# A nanobody against a DUF4911 domain-containing protein

Target, from Thermodesulfobacteriota: MTNLPSDQNRCCRALYLRIAPARIGLLKFLLEGYDNLAVLSTDEARSGCVRLLVPRSRYQELMRFLTAIAGKLHA

Starting nanobody: QVQLVESGGGLVQAGGSLRLSCAASESIDSFKSVGWFRQAPGPEREFVATIFRGGGLSYYRNSVKGRFTISRDNAKNTVYLQMNNMKPEDTAVYYCAAATRPGGVEEDNVRYWGQGTQVTVSS

In silico complex, binder last:
């Protein structure tokens, strides 16, 4: 394995979100259905804190997507 | 002409809590997102938190996640920033910001700024 930082690491950004805990599964589903735009991992599930990992080249696309779906994440 | 008016700033001891309010002169549903920036003595404003329209999604600066909560009350046309477990490094002028285009209040997307409210955390 090369010791270079992968371009994936330098090409990715982490986004720290809070949503209703009951909506974490929906957000994951929507992201997967949108060409796996970002990888979701749970930071603190009980509080609805999640992390999205997204390529930097798709960050603006992710922000537009989140703007469009934010109302569906309401508890 | 949209106006954003911050209130709730003041002096608090480390470990304490403070709640900021941002009242908008028109419906906050007209914005895609509303959020907060802060500026300490020094050169740059830094992003703190965003809440998207609909209220179901918020996004935070890493250093404040778990301590700060942004929320909105559409009936009062107001966005709140609840700041808990405050630290001296949270000392800053806090600015409300609103965006009318997709994307959070980050990345030069802010259309309207408030005048700011001072928050001081004593050690």
């Amino acid at each position: 394995m090369t010791n270079l930082p992968s371009d994936q690491n330098r090409c990715c950004r982490a986004l720290y979100l809070r949503i209703a805990p009951a909506r974490i599964g929906l957000l994951k589903f929507l992201l997967e259905g949108y060409d796996n735009l970002a990888v979701l991992s749970t930071d603190e599930a009980r509080s609805g804190c999640v992390r999205l990992l997204v390529p930097r080249s798709r960050y603006q696309e992710l922000m537009r997507f989140l703007t469009a779906i934010a109302g569906k994440l309401h508890a | 002409q949209v106006q954003l008016v911050e209130s709730g700033g003041g002096l608090v001891q480390a470990g304490g809590s403070l709640r900021l309010s941002c009242a908008a002169s028109e419906s906050i549903d007209s914005f895609k997102s509303v959020g907060w920036f802060r500026q300490a003595p020094g050169p740059e404003r830094e992003f703190v938190a965003t809440i998207f329209r609909g209220g179901g999604l918020s996004y935070y600066r890493n250093s404040v996640k778990g301590r700060f909560t942004i929320s909105r009350d559409n009936a009062k046309n107001t966005v709140y920033l609840q700041m808990n477990n405050m630290k001296p490094e949270d000392t800053a002028v806090y600015y409300c910001a609103a965006a009318t285009r997709p994307g959070g209040v980050e990345e030069d997307n802010v259309r309207y700024w408030g005048q700011g409210t001072q928050v001081t955390v004593s050690s």

The site combines a target strand, around Leu15 to Arg18, with a helical face running from Tyr59 to Leu73. The binder's Ser58 and Tyr60 pair backbone to backbone with the strand, while its Phe52 and Leu57 rest on nonpolar side chains. CDR3 reaches target Arg13 and the helix.

Every structure and outcome here is computed, and none comes from a laboratory measurement. Numbering runs sequentially along each chain. Mutations are always in the binder, and each step is compared with the baseline, the best design so far.

## The CDR2 loop and strand

Does Gly56→Val + Asn109→Asp strengthen or weaken the complex?

Prediction: It weakens it greatly, and no reliable pose emerges. Binder Gly56 grazes the target near Leu73 and His74, while Asn109 has no lasting contact. Branched valine may fit the loop poorly, but the added charge could also matter.

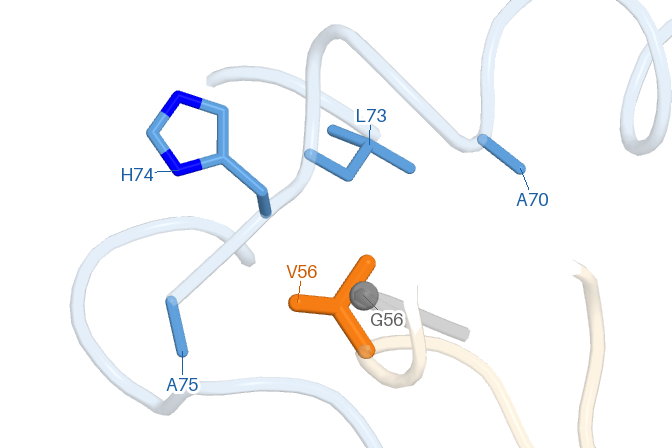
Gly56→Val near target Ala70, Leu73 and His74, with old side chains gray, new ones orange and target residues blue. Throughout, dashed lines are the polar contacts of just the one model drawn; the text follows the consensus of the predictions, so the two can differ.

Would Ser58→Pro damage the interface?

Prediction: Yes, binding likely suffers badly, with no dependable pose. Binder Ser58 hydrogen-bonds to the backbone of target Arg18. Proline lacks an amide hydrogen and restricts the backbone, so it probably disrupts this strand pairing.

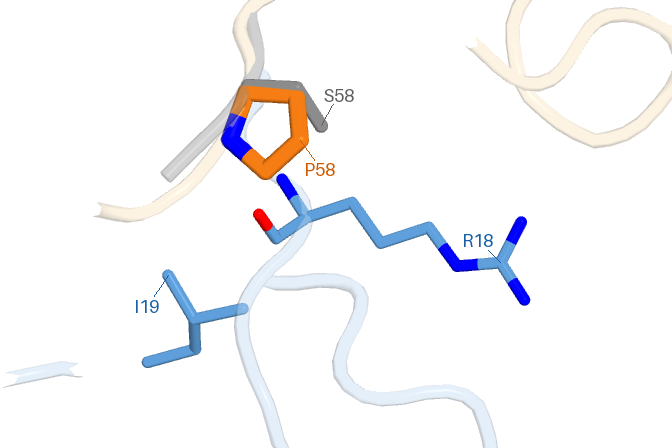
Ser58→Pro, laid onto the baseline pose, beside target Arg18 and Ile19.

Does Leu57→Ile + Gly103→Gln tend to improve or spoil binding?

Prediction: It tends to improve it, and both mutations enter the baseline. Ile57 keeps leucine's contacts with target Leu17, Ile19, Leu66, Ala70 and Leu73. Gln103 gives up glycine's backbone hydrogen bond to target Thr67 and only brushes the helix. The contacts do not explain the gain.

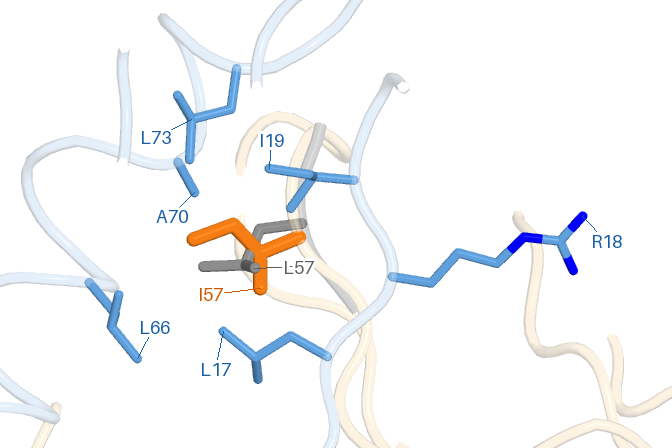
Leu57→Ile among target Leu17, Ile19, Leu66, Ala70 and Leu73.

What is the impact of Gly56→Val + Ile57→Leu on binding strength?

Prediction: It falls sharply. Val56 packs against target Leu73 and His74, and binder Pro102 gains a backbone hydrogen bond to target Thr67. However, Leu57 loses target Ala70 and Leu73. Leucine reaches both in the starting design, so valine may be displacing its neighbour.

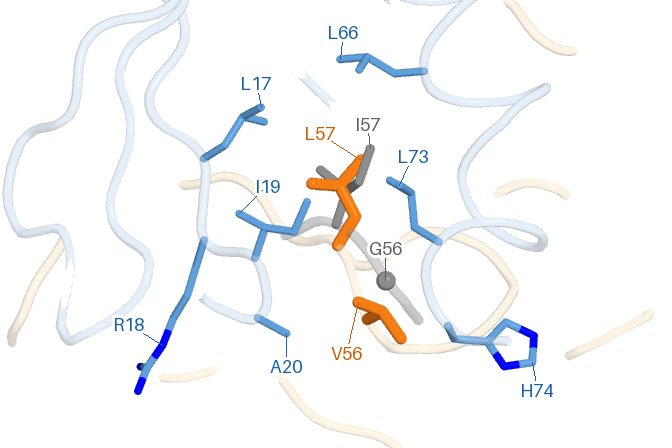
Gly56→Val + Ile57→Leu near target Leu17, Ile19, Leu66, Leu73 and His74.

Is the complex stronger or weaker with Gly56→Ser + Gly104→Ser?

Prediction: Much weaker, with no trustworthy pose. Both binder glycines touch the target only lightly, Gly104 at target Tyr59 and Met63. Either loop may depend on glycine's flexibility, but this pair cannot show which.

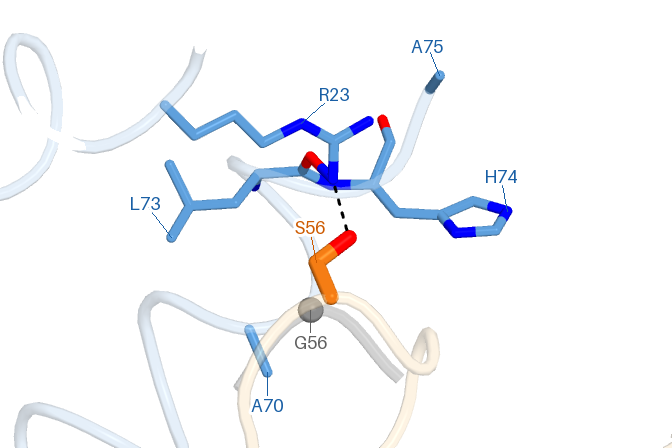
Gly56→Ser near target Ala70, Leu73 and His74.

## Position 59 and its surroundings

Does Tyr59→Ile harm the interface?

Prediction: No, it likely benefits binding, and Ile59 joins the baseline. The binder's tyrosine lies against target Leu15, Leu17 and Met63. Isoleucine keeps only Leu17, while binder Gln103 now settles on target Met63. A compact nonpolar side chain may leave CDR3 more room.

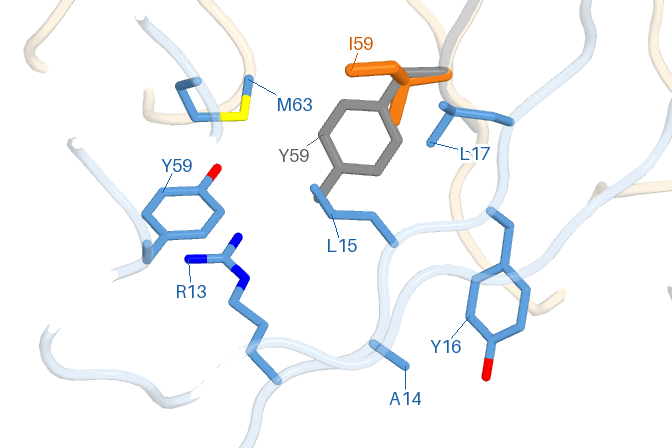
Tyr59→Ile beside target Leu15, Leu17 and Met63.

Will Ile59→Tyr + Gln103→Tyr improve or spoil binding?

Prediction: It tends to spoil it severely. The restored tyrosine regains target Leu15. Tyr103 keeps target Met63 and adds packing and hydrogen bonds with target Gln60 and Arg64. These richer contacts do not explain the loss, though undoing the previous gain probably contributes.

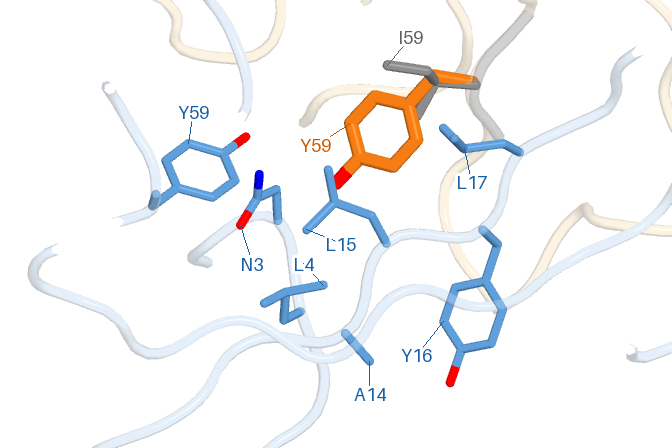
Ile59→Tyr beside target Leu15, Tyr16 and Leu17.

How do Ile59→Trp + Pro102→Glu affect binding strength?

Prediction: It decreases greatly. Trp59 spreads beyond target Leu17 onto Leu15, Tyr59 and Met63. Glu102 loses proline's packing on target Arg64 and forms no salt bridge. The large ring may crowd CDR3, though neither mutation is tested alone.

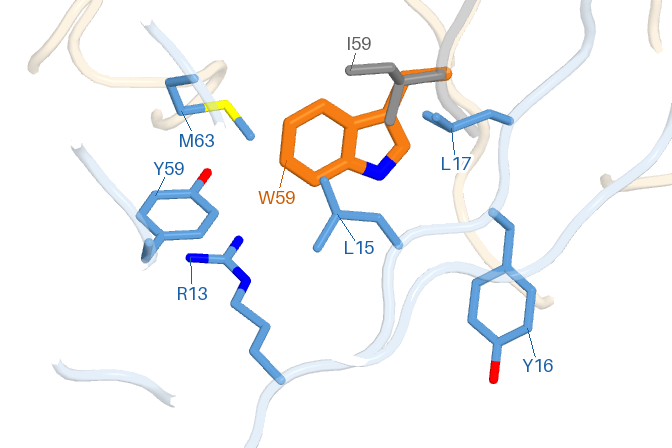
Ile59→Trp among target Leu15, Leu17, Tyr59 and Met63.

Does Ser58→Gly + Asn109→His make the complex stronger or weaker?

Prediction: Weaker. Gly58 preserves the backbone bond with target Arg18, position 109 still has no stable contact, and binder Gln103 gains target Gln60. No lost contact accounts for the result, although glycine may loosen the strand.

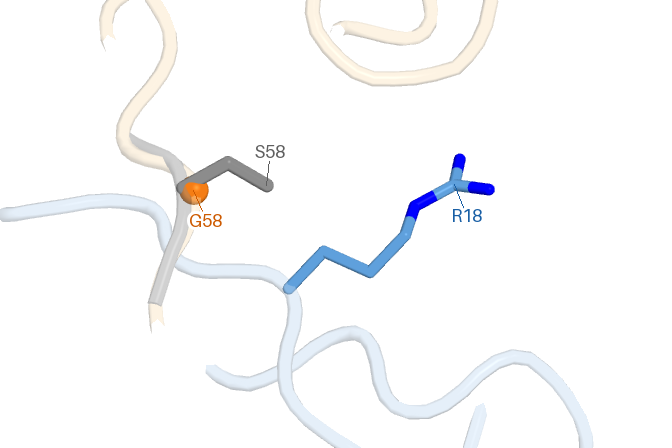
Ser58→Gly opposite target Arg18.

## CDR3 and the helical face

Is the interface damaged by Pro102→Leu + Glu106→Ile?

Prediction: Yes, binding likely suffers heavily. Leu102 only skims target Arg64, where proline packs. Ile106 reaches target Tyr59 but gives up the salt bridge to target Arg13. Nonpolar contact seems a poor substitute for that charge pair, and losing proline's rigidity may add to the cost.

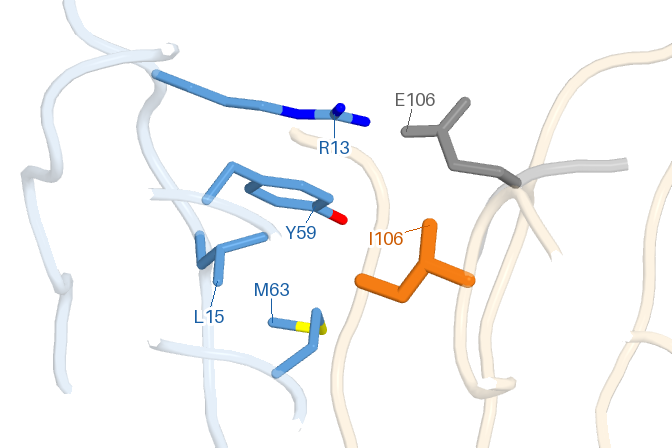
Glu106→Ile near target Arg13, Leu15, Tyr59 and Met63.

Does Ile57→Phe tend to help or hurt binding?

Prediction: It tends to hurt it greatly. Phenylalanine touches the same target residues as isoleucine, but the pose shifts. Binder Phe52 loses target Leu66, and binder Gln103 loses target Met63. The ring appears too bulky to fit without moving the rest of the nanobody.

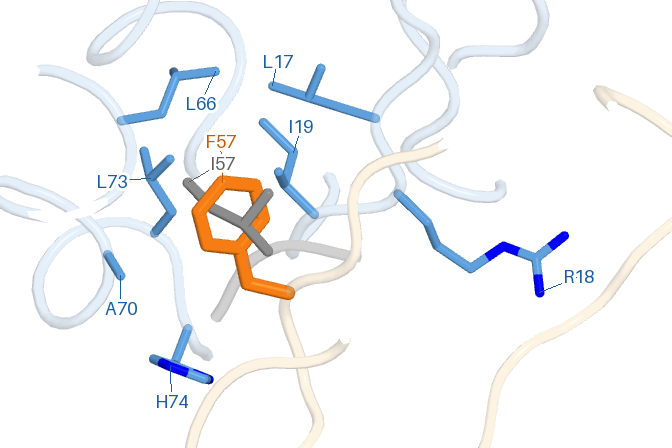
Ile57→Phe among target Leu17, Ile19, Leu66, Ala70 and Leu73.

What do Gly56→Tyr + Pro102→Glu do to binding strength?

Prediction: It increases greatly, and both mutations are carried forward. Tyr56 turns glycine's glancing contact into packing on target Gly71, Leu73 and His74. Glu102 replaces proline's packing with a salt bridge to target Arg64, which it does not form alongside Trp59. Anchors at both ends of the site may outweigh two losses: binder Phe52 leaves target Ala70, and binder Ile57 leaves target Ile19. The credit cannot be divided between the mutations.

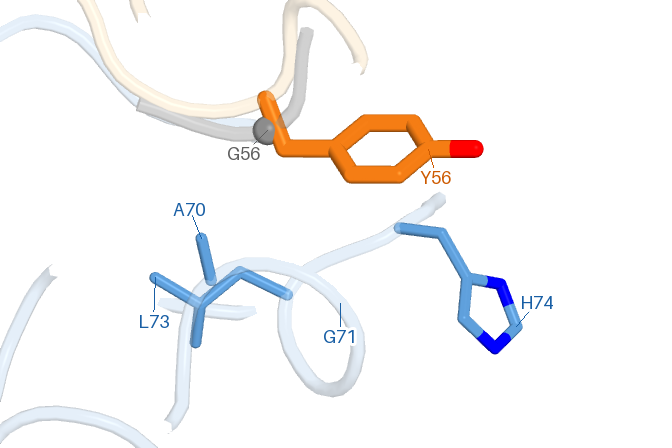
Gly56→Tyr beside target Ala70, Gly71, Leu73 and His74.

Does Glu102→Arg + Gln103→Leu strengthen or weaken the complex?

Prediction: It weakens it, although binder Ile57 regains target Ile19. Arg102 loses the salt bridge to target Arg64, and like charges may repel. Leu103 still covers target Met63, but cannot make the hydrogen bond to target Thr67 that Gln103 forms in this baseline.

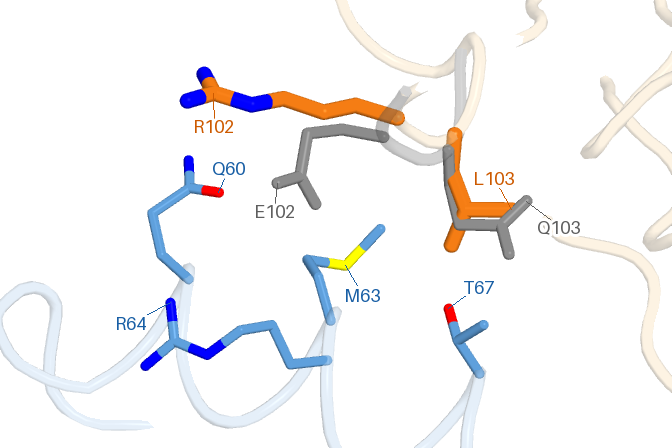
Glu102→Arg + Gln103→Leu facing target Gln60, Met63, Arg64 and Thr67.

Would Ile57→Leu + Glu106→Trp harm the interface?

Prediction: Yes, binding likely suffers badly. Leu57 loses target Leu66, and Trp106 trades the salt bridge with target Arg13 for packing on target Met63. Binder Gln103 loses Met63 and Thr67, perhaps displaced by the ring, and binder Tyr56 loses target Gly71. New packing by binder Phe52 and Tyr60 apparently does not compensate.

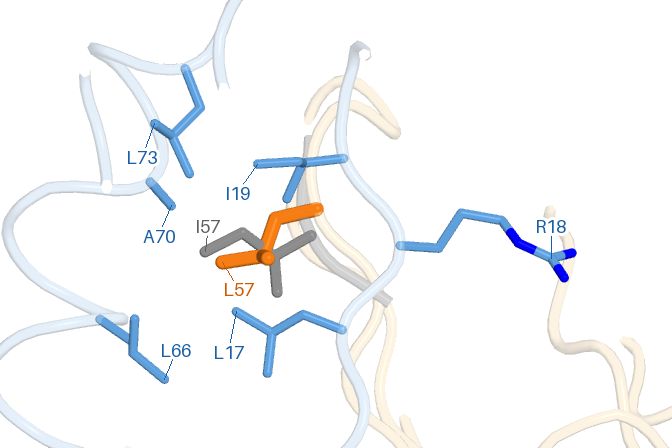
Ile57→Leu among target Leu17, Leu66, Ala70 and Leu73.

## Around target Met63 and Thr67

Does Phe52→Asn tend to improve or spoil binding?

Prediction: It tends to spoil it severely. The binder's ring rests on target Leu66 and Thr67, whereas asparagine only grazes target Ala70. A small polar side chain probably leaves this largely nonpolar patch uncovered.

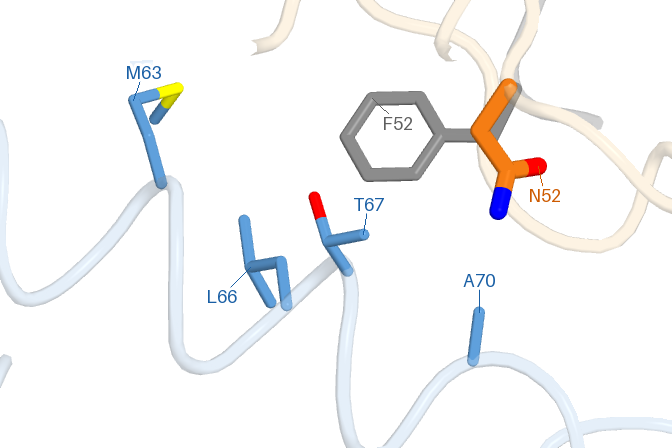
Phe52→Asn facing target Met63, Leu66, Thr67 and Ala70.

What is the impact of Ser58→Pro + Gln103→Met on binding strength?

Prediction: It drops steeply, and no convincing pose is found. Methionine is a poor replacement for glutamine's hydrogen bond to target Thr67. Still, Pro58 alone has the same effect in the starting design, so broken pairing with target Arg18 may be explanation enough.

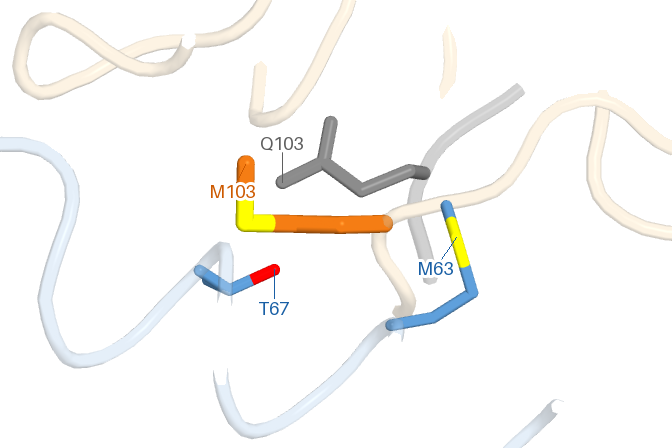
Gln103→Met, laid onto the baseline pose, near target Met63 and Thr67.

Is the complex strengthened or weakened by Ile59→Ala + Gln103→Asn?

Prediction: It is weakened greatly. Binder Ile59 packs on target Leu17 and Met63, while alanine scarcely reaches the strand. Asn103 keeps the bond to target Thr67 but swaps packing on Met63 for a hydrogen bond to its backbone. Binder Ile57, Val105 and Glu106 gain contacts, yet the two shortened side chains probably leave the centre underfilled.

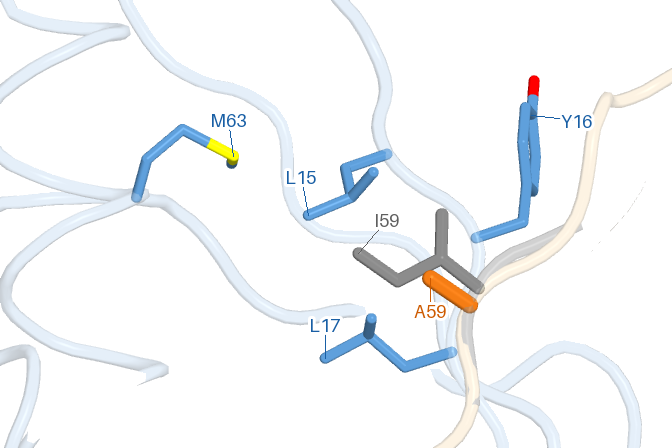
Ile59→Ala near target Leu15, Tyr16, Leu17 and Met63.

## The resulting interface

The best design carries Gly56→Tyr + Leu57→Ile + Tyr59→Ile + Pro102→Glu + Gly103→Gln. Its modelled interface is confident, and it is predicted to bind far better than the starting nanobody.

Final sequence: QVQLVESGGGLVQAGGSLRLSCAASESIDSFKSVGWFRQAPGPEREFVATIFRGGYISIYRNSVKGRFTISRDNAKNTVYLQMNNMKPEDTAVYYCAAATREQGVEEDNVRYWGQGTQVTVSS

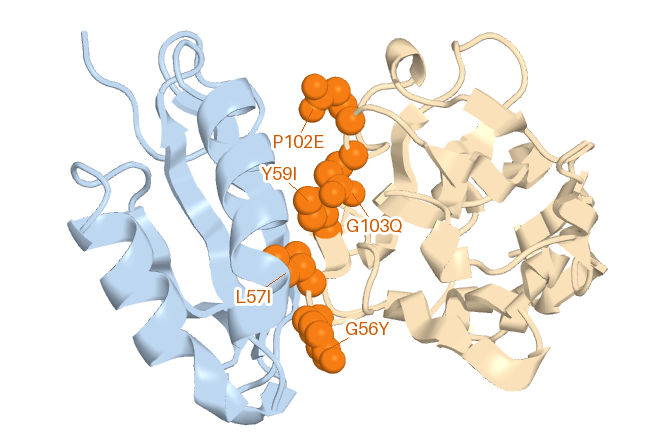
The whole final complex, with the target pale blue, the binder pale orange and side chains that differ from the start as orange spheres.

## What does this target want from a binder?

The predictions favor intact backbone pairing from binder Ser58 and Tyr60 to target Arg18 and Tyr16. Beside it, they favor closely fitted nonpolar side chains: Phe52 on target Leu66 and Thr67, Ile57 between strand and helix, and Ile59 on target Leu17 and Met63. Binder Tyr56 extends the interface to target Leu73 and His74.

Around this core, they favor acidic binder residues at 102 and 106, facing target Arg64 and Arg13, and a glutamine at 103 that both packs and hydrogen-bonds on the helix. Support for positions 56, 102, 103 and 106 comes only from paired mutations. Binder Lys65 also pairs with target Asp43, but is never varied.

The predictions argue against proline at 58, a small polar residue at 52, and aromatic rings at 57 or 59. Less directly, they disfavor alanine at 59, valine or serine at 56, and giving up either glutamate's salt bridge. Here a side chain that fits and leaves its neighbours in place tends to fare better than one that simply touches more of the target.